# Side-chain replacements in a nanobody modelled against a GCN5 family acetyltransferase

The target was a GCN5 family acetyltransferase from Gammaproteobacteria, or possibly one domain of it: MQLVFNPASDARYAESLTLENMSAYYQSRGIEWDHQRFLESWQELDNFEICVDEERVGLVRFSYDQGETTYLRDFQLEPQFQGRGYGSKSISLIKQHARERVCSQIILRVFIENPAVQLYQAHGFSKSSENNGLMEMVCRL

The starting binder was a nanobody: QLQLVESGGGLVQAGGSMRLSCAASRYIIWIEMGWHRQAPGKQRELVAKISDGRTSYADSVKGRFTISRDNTKNTVYLQMNSLKVEDTAVYYCAAYPVNDYAAYWGQGTQVTVSS

The predicted pose of the binder on its target:
């Protein structure tokens, strides 16, 4: 099994997947999706598809403070590919990606009730702050 | 739930100034905040945003508008100078807790610039 990040060009896939996985968290908080801002973010962020043996299984999107921080802005697996260890392997690749950019840390934000918090903790992320049901987590490299 | 309440809109003559305020119901200290506007018959557009002391502006308002925040008052401001008739719009405050495309929105405040 070979898991890789390939450059993404399909913003519609990314938007649909993120909404599928995240909409319940947004709805419970009264957060509204902004389609136009999503399209603008596509041009601002570094976007990748997660592929396993040439099959697209998810999405990962980054921004950077060069030489300091990789921000994990979006990380989604398709529901049918969750629970297969792909999350763990993706995080290993995220760390490698950040090291290749000479970053010393990775920062992400995650809703406190999202089971992904446990996955991040198992892979060296720890809580740095919490605000309004959102946790900021940091992994030092 | 984070609630946002805009105020400070109204009628102003072209060339004038106006300051909008957005009061947040919870701390906004590391949350990205933005001002958007929507003129009649047009799409809502981002006007200004602020994140950890970094600001950015739409080209149409650069040099005339200034976004700022006062974390002690939990409030974001939009100072609008040298107002033009084309600045007429409903102005919305937005807060982006996770990413900059899933947001809390205020109800908006009307700004009308007369010639």
């Amino acid at each position: 099994m070979q898991l890789v990040f390939n450059p993404a060009s399909d913003a519609r896939y990314a938007e649909s997947l993120t909404l599928e996985n995240m909409s319940a968290y947004y709805q419970s908080r009264g957060i509204e999706w902004d389609h136009q801002r999503f399209l603008e973010s596509w041009q601002e962020l570094d976007n990748f598809e997660i592929c396993v043996d040439e099959e697209r299984v998810g999405l990962v999107r980054f921004s950077y403070d060069q030489g300091e921080t990789t921000y994990l802005r979006d990380f989604q697996l398709e529901p049918q590919f969750q629970g297969r260890g792909y999350g763990s392997k993706s995080i290993s690749l995220i760390k490698q990606h950040a090291r290749e950019r000479v970053c010393s840390q990775i920062i992400l934000r995650v809703f406190i009730e999202n089971p992904a918090v446990q996955l991040y903790q198992a892979h060296g992320f720890s809580k740095s702050s919490e605000n309004n049901g959102l946790m900021e987590m940091v992994c030092r490299l | 739930q984070l609630q946002l309440v805009e105020s400070g809109g109204g009628l102003v003559q072209a060339g004038g100034s106006m300051r909008l305020s957005c009061a947040a119901s919870r701390y906004i200290i590391w949350i990205e905040m933005g001002w958007h506007r929507q003129a009649p018959g047009k799409q809502r557009e981002l006007v200004a945003k602020i994140s950890d002391g970094r600001t950015s502006y739409a080209d149409s308002v650069k040099g005339r508008f200034t976004i700022s925040r006062d974390n002690t008052k939990n409030t974001v401001y939009l100072q609008m100078n040298s107002l033009k008739v084309e600045d007429t719009a409903v102005y919305y405050c937005a807060a982006y807790p996770v990413n900059d495309y899933a947001a809390y929105w205020g109800q908006g405040t009307q700004v009308t610039v007369s010639s």

Residues are numbered sequentially along each chain, without an antibody numbering scheme. All structures and binding outcomes described here were computed, and none was measured.

In the starting model, the binder's CDR3 lay against the target's helical residues Tyr26, Arg29, Arg37, Phe38 and Ser41 and the loop from Ile31 to Asp34. It also reached strand residues Arg61, Phe111 and Leu134. CDR1 met a neighbouring target patch formed by Arg109, Asn131, Asn132 and Leu134. Each round modified the best design so far, called the template, and was compared with it.

## 1. Pro97Ala, Tyr101Arg and Ala102Arg

With Pro97Ala, Tyr101Arg and Ala102Arg in CDR3, the nanobody was predicted to bind far worse. In the template, Tyr101 packed against target Trp33, Arg37, Phe38 and Ser41 and hydrogen-bonded to Arg61, while its backbone paired with that of Asp34. Ala102 rested on target Tyr26, and Pro97 only grazed the surface. The variant could not be placed reliably. Added positive charge near the target's arginines may have been costly, but no replacement was tested alone.

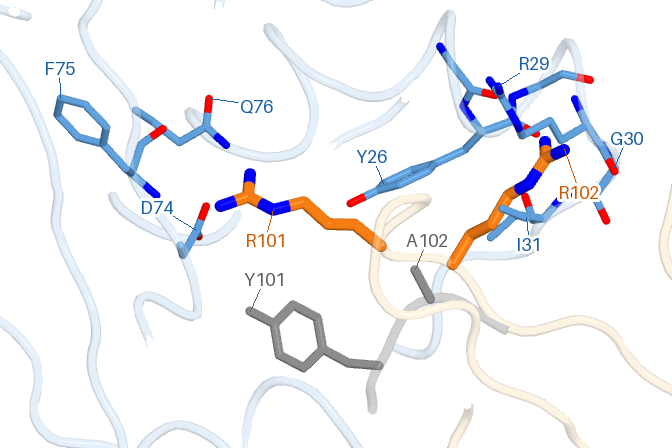
Tyr101Arg and Ala102Arg laid onto the template's pose, with old side chains in gray, new ones in orange and target residues, including Tyr26, Arg29 and Asp74, in blue. In every panel, a dashed line is a polar contact in that particular model; the text goes by what most predictions agree on, which may be fewer bonds.

## 2. Trp30Asn, Tyr101Phe and Ala102Leu

Combining Trp30Asn in CDR1 with Tyr101Phe and Ala102Leu gave a variant that came out far behind in the prediction. Trp30 had covered target Arg109, Asn131 and Leu134, and asparagine offers much less surface. Phenylalanine kept the ring at 101 but lacked the hydroxyl that presumably bonded to target Arg61. Without a dependable model of the complex, both explanations remained tentative.

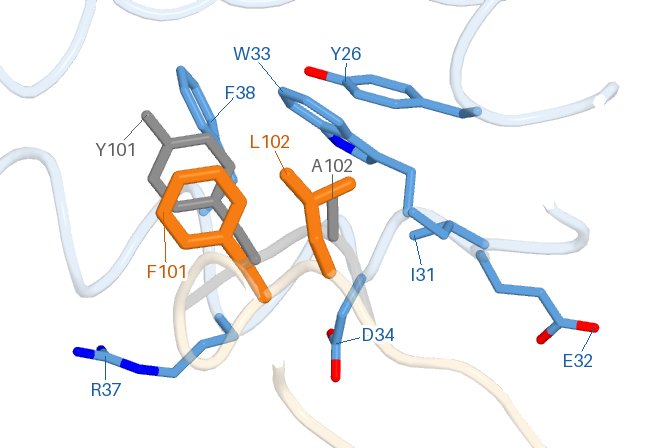
Tyr101Phe and Ala102Leu beside target Tyr26, Trp33, Arg37 and Phe38.

## 3. Tyr101His and Ala103Tyr

The pair Tyr101His and Ala103Tyr was computed to be strongly unfavorable. Ala103 had made a backbone-to-backbone hydrogen bond with target Glu32, and the variant's position was uncertain. A bulky ring might have disturbed that close approach, or the smaller, more polar histidine might have filled the Tyr101 site poorly.

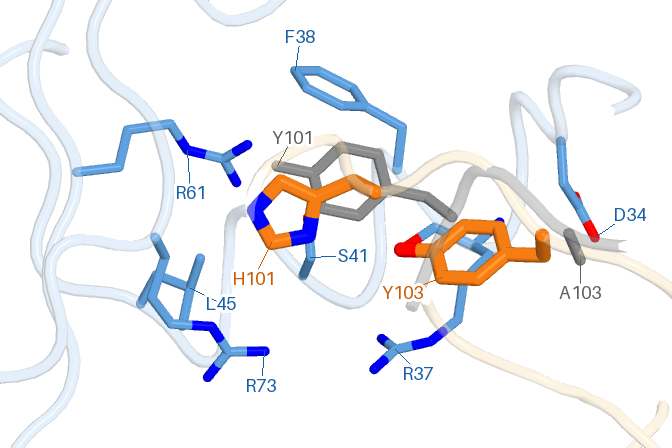
Tyr101His and Ala103Tyr with target Asp34, Arg37, Phe38 and Arg61.

## 4. Lys49Glu, Tyr101Gln and Ala102Val

Predicted affinity was much lower after Lys49Glu, Tyr101Gln and Ala102Val. Lys49, in CDR2, sat near the similarly charged target Arg37, so reversing its charge could in principle have relieved repulsion. Any such benefit may have been outweighed by losing the ring at 101 or adding a branched residue at 102. No trustworthy arrangement emerged to settle the matter.

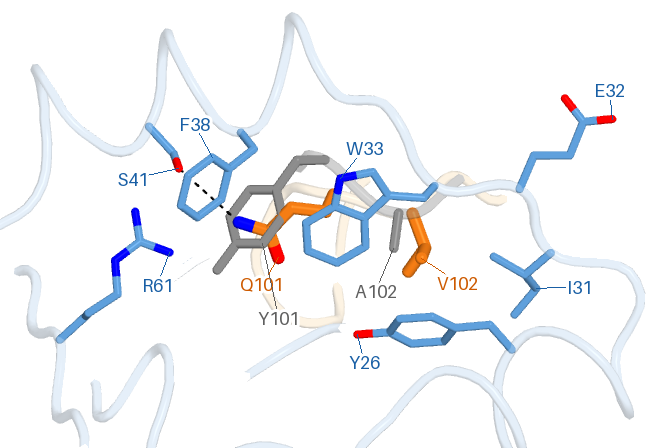
Tyr101Gln and Ala102Val near target Tyr26, Trp33, Phe38 and Arg61.

## 5. Ala102Pro

Ala102Pro alone was far inferior by the score, and the starting design remained the template. Alanine had touched target Tyr26 and lay between two residues whose backbones bonded to the target loop. Proline restricts backbone geometry and lacks an amide hydrogen, so it plausibly distorted this stretch, although the model was too uncertain to show it.

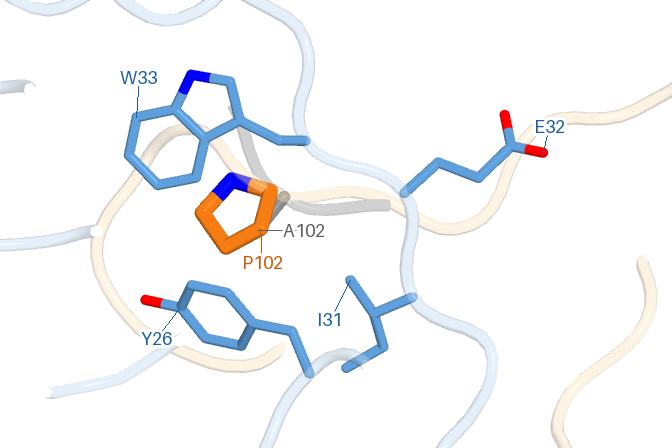
Ala102Pro with target Tyr26, Ile31, Glu32 and Trp33.

## 6. Tyr27Ser and Val98Ile

With Tyr27Ser in CDR1 and Val98Ile in CDR3, the nanobody was predicted to bind better and became the template. Ser27 preserved the backbone hydrogen bond to target Asn131, which evidently needed no aromatic ring. Ile98, one carbon larger than valine, retained target Phe111 and Leu134 and also reached Arg109. Nearby, binder Ile29 gained a backbone hydrogen bond to target Asn131, and Trp30 extended onto target Ser129 and Glu130. Fuller packing against the strands was a plausible cause, though the two replacements were not separated.

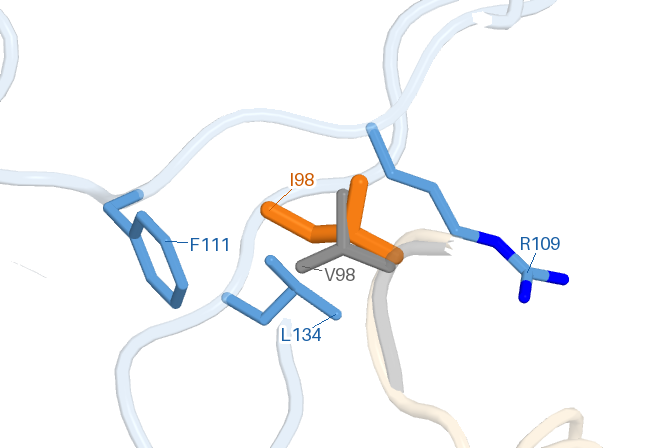
Val98Ile against target Arg109, Phe111 and Leu134.

## 7. Asp100Tyr and Tyr104Arg

The CDR3 replacements Asp100Tyr and Tyr104Arg came out far behind in the prediction. Tyr100 lay against target Arg37 and hydrogen-bonded to Arg73, but the aspartate's salt bridge with Arg37 was gone. Tyr104 had covered target Arg29, Gly30 and Ile31, whereas arginine bonded to the backbones of the first two and packed only against Gly30. Trp30 also lost some packing. The new hydrogen bonds apparently did not compensate for these losses and a more positive loop facing an arginine-rich surface.

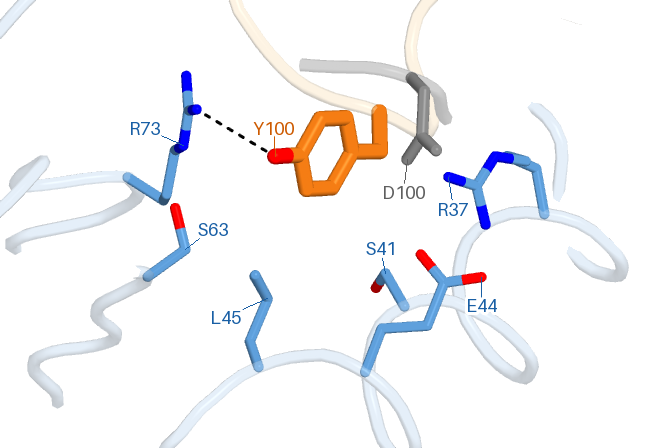
Asp100Tyr among target Arg37, Ser41, Glu44 and Arg73.

## 8. Tyr101Lys, Ala102Val and Tyr104Arg

Together, Tyr101Lys, Ala102Val and Tyr104Arg were computed to be highly unfavorable. No credible complex was obtained. Both tyrosines had lain against target arginines, Arg37 and Arg29 respectively, so cationic replacements may have traded aromatic packing for repulsion.

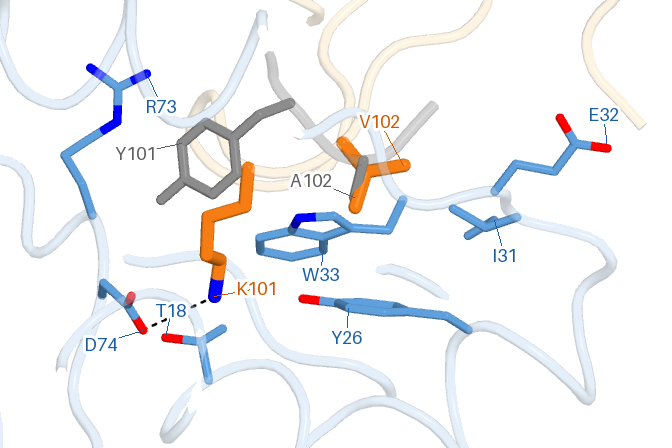
Tyr101Lys and Ala102Val with target Tyr26, Trp33, Arg73 and Asp74.

## 9. Arg26Lys and Tyr104Asp

Arg26Lys in CDR1, paired with Tyr104Asp, gave much lower predicted affinity. Binder Arg26 had packed against target Asn132 and hydrogen-bonded to it, contacts that lysine might not reproduce. Aspartate at 104 offered a charge complementary to target Arg29 but little nonpolar surface. The variant's placement was unresolved, leaving the cause open.

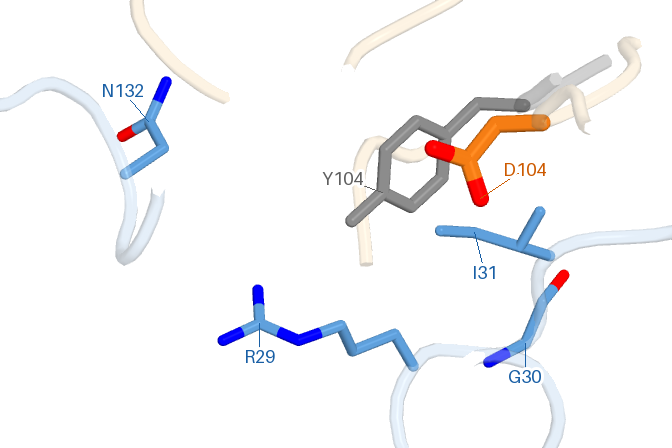
Tyr104Asp with target Arg29, Gly30, Ile31 and Asn132.

## 10. Tyr104Leu

Tyr104Leu alone was superior by the score and was carried forward. Leucine kept the packing against target Gly30 but gave up Arg29 and Ile31, while binder Asp100 gained packing against target Arg37. The contacts at 104 did not explain the improvement, although a smaller hydrophobic residue may have let CDR3 settle differently.

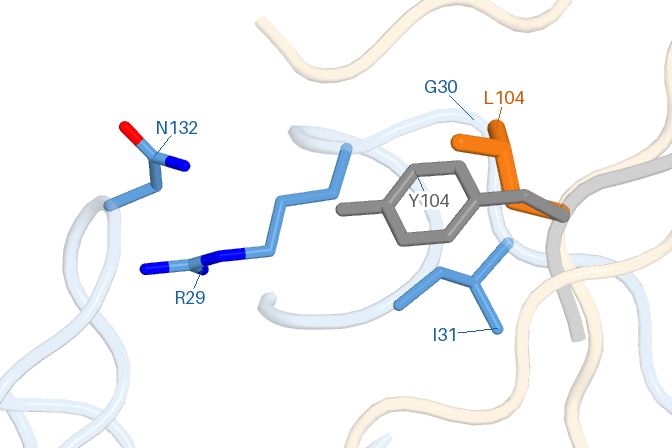
Tyr104Leu with target Arg29, Gly30, Ile31 and Asn132.

## 11. Arg26Tyr, Ala102Met and Leu104Tyr

The combination of Arg26Tyr, Ala102Met and the reversion Leu104Tyr came out ahead in the prediction, and all three entered the template. Binder Tyr26 still lay against target Asn132, without the former hydrogen bond. Met102 reached target Ile31 as well as target Tyr26, a hydrophobic pair suited to its flexible, nonpolar chain, and Tyr104 recovered target Arg29 and Ile31.

Elsewhere, framework Arg44 formed a salt bridge with target Glu32, and the backbones of Pro97 and Ile98 bonded to target Arg109 and Arg73, respectively. Binder Ile29 lost its bond to Asn131. The gain belonged to the combination and did not establish tyrosine as preferable to leucine at 104.

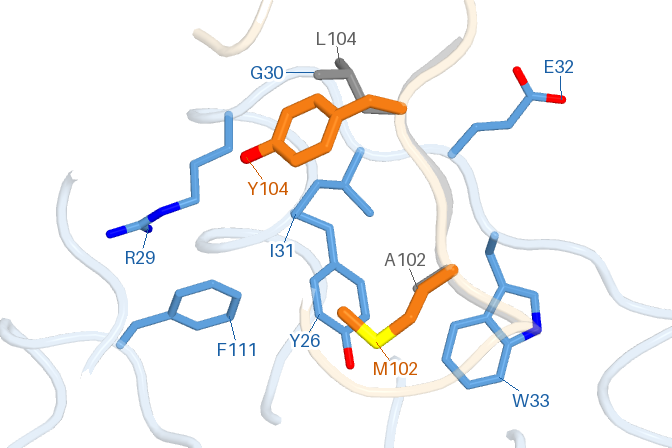
Ala102Met and Leu104Tyr beside target Tyr26, Arg29, Gly30 and Ile31.

## 12. Tyr104Gln

The Tyr104Gln variant was predicted to bind far worse. Glutamine only brushed target Arg29, Gly30 and Ile31. Although Met102 gained target Trp33, binder Gln1 left target Arg29, and both the Arg44 salt bridge and the Ile98 backbone bond disappeared. Taken with round 10, this suggested that position 104 needed substantial nonpolar surface, perhaps to steady the surrounding interface.

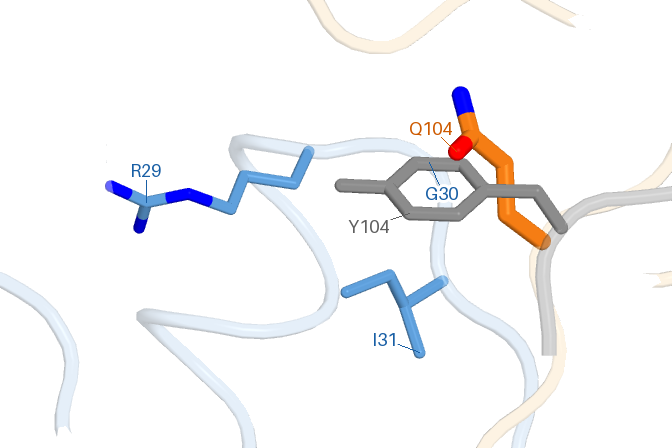
Tyr104Gln next to target Arg29, Gly30 and Ile31.

## 13. Ile31Lys and Pro97Gly

A binder carrying Ile31Lys in CDR1 and Pro97Gly in CDR3 was greatly inferior by the score. Its Ile31 had only skimmed target Asn131 and Leu134, while Pro97 bonded through its backbone to target Arg109. These sparse contacts explained little, and the variant had no reliable docking position. Glycine may have loosened CDR3, or lysine may have introduced a poorly accommodated charge.

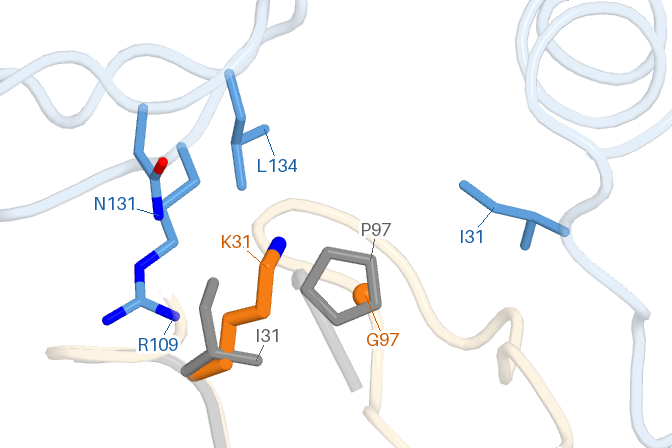
Pro97Gly and Ile31Lys laid onto the template's pose, with target Ile31, Arg109, Asn131 and Leu134.

## 14. Trp30Asn and Asn99Ser

Predicted affinity was far lower with Trp30Asn and Asn99Ser. The tryptophan had spread over target Arg109, Ser129, Glu130, Asn131, Leu134 and Glu136 and hydrogen-bonded to Ser129. Asparagine retained only the backbone bond to Arg109. In CDR3, Asn99 had packed against target Arg73 and bonded to its backbone, whereas serine made no lasting contact. Losing the broad indole ring probably mattered, but its share could not be isolated.

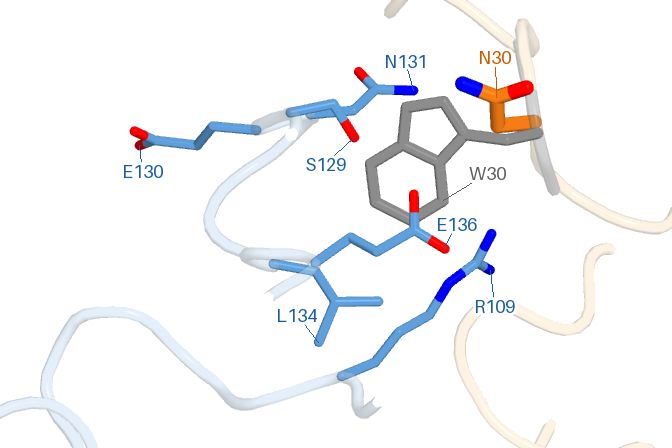
Trp30Asn with target Arg109, Ser129, Glu130, Asn131, Leu134 and Glu136.

## 15. Trp30Val, Asp100Glu and Tyr101Ser

The set Trp30Val, Asp100Glu and Tyr101Ser was computed to be very unfavorable. Val30 scarcely reached target Arg109. Glu100 lay against target Arg37 and Ser41 without the salt bridge and remained near the negatively charged Glu44. Ser101 kept target Trp33, Phe38 and the Asp34 backbone bond but lost Arg37, Ser41 and Arg61. New salt bridges, from binder Glu32 to target Arg37 and binder Lys49 to target Glu44, apparently could not offset these losses and those of the bonds to target Arg73 and Glu32.

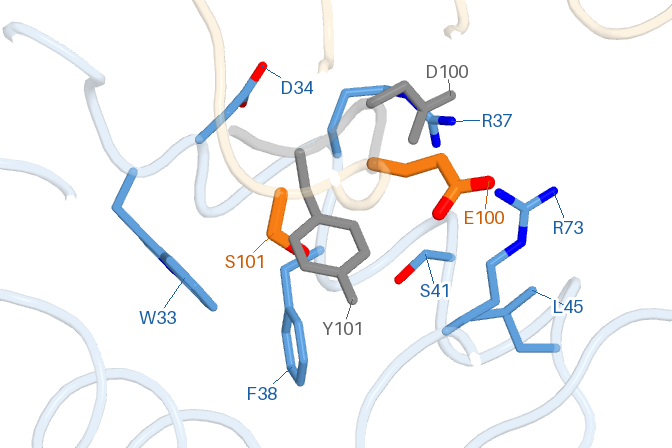
Tyr101Ser and Asp100Glu among target Trp33, Asp34, Arg37, Phe38 and Ser41.

## 16. Ser27Thr and Tyr104Phe

Ser27Thr with Tyr104Phe came out far behind in the prediction. The variant could not be positioned with confidence, and the template's contacts did not explain so large an effect from conservative replacements. Threonine's branching may have disturbed the backbone bond to target Asn131. A need for the Tyr104 hydroxyl seemed less likely, since leucine had been favored without one.

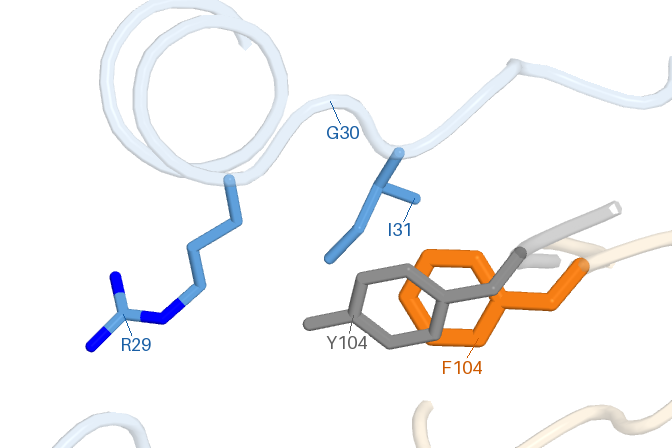
Tyr104Phe next to target Arg29, Gly30 and Ile31.

## What the predictions favored

The best design was that of round 11, which differed from the start by Arg26Tyr, Tyr27Ser, Val98Ile and Ala102Met. It had a confidently modelled interface and was predicted to bind far better than the starting nanobody.

Its sequence was: QLQLVESGGGLVQAGGSMRLSCAASYSIIWIEMGWHRQAPGKQRELVAKISDGRTSYADSVKGRFTISRDNTKNTVYLQMNSLKVEDTAVYYCAAYPINDYMAYWGQGTQVTVSS

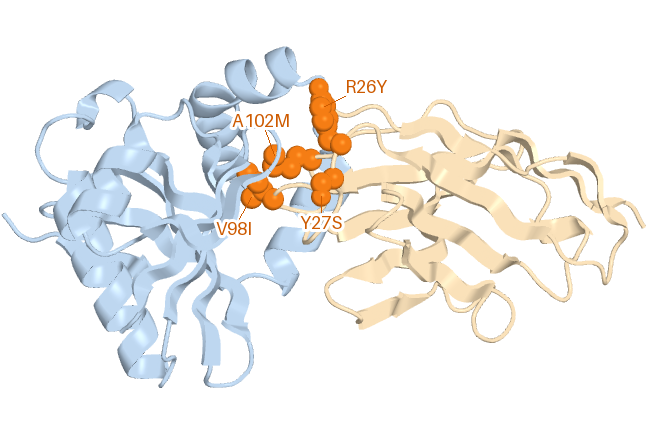
The final complex, with the target in pale blue, the binder in pale orange and side chains that differ from the start as orange spheres.

The predictions favored an interface carried by CDR3 and supported by CDR1. Its broadest contacts came from large aromatics, with Trp30 on the target patch around Arg109 and Leu134, and Tyr101 against target Trp33, Arg37 and Phe38. Every variant replacing either fell far behind, although always alongside other replacements. The preferred combinations added hydrophobic reach through Ile98 and Met102, accommodated tyrosine at 26 and serine at 27, and kept Asn99 and Asp100 as partners for target Arg73 and Arg37. Position 104 suited leucine or tyrosine, with leucine ahead in the only isolated comparison between them.

The clearest replacements to avoid were proline at 102 and glutamine at 104. With less certainty, the predictions also disfavored adding positive charge to CDR3, removing Pro97, or giving up aromatic packing in exchange for scattered polar contacts.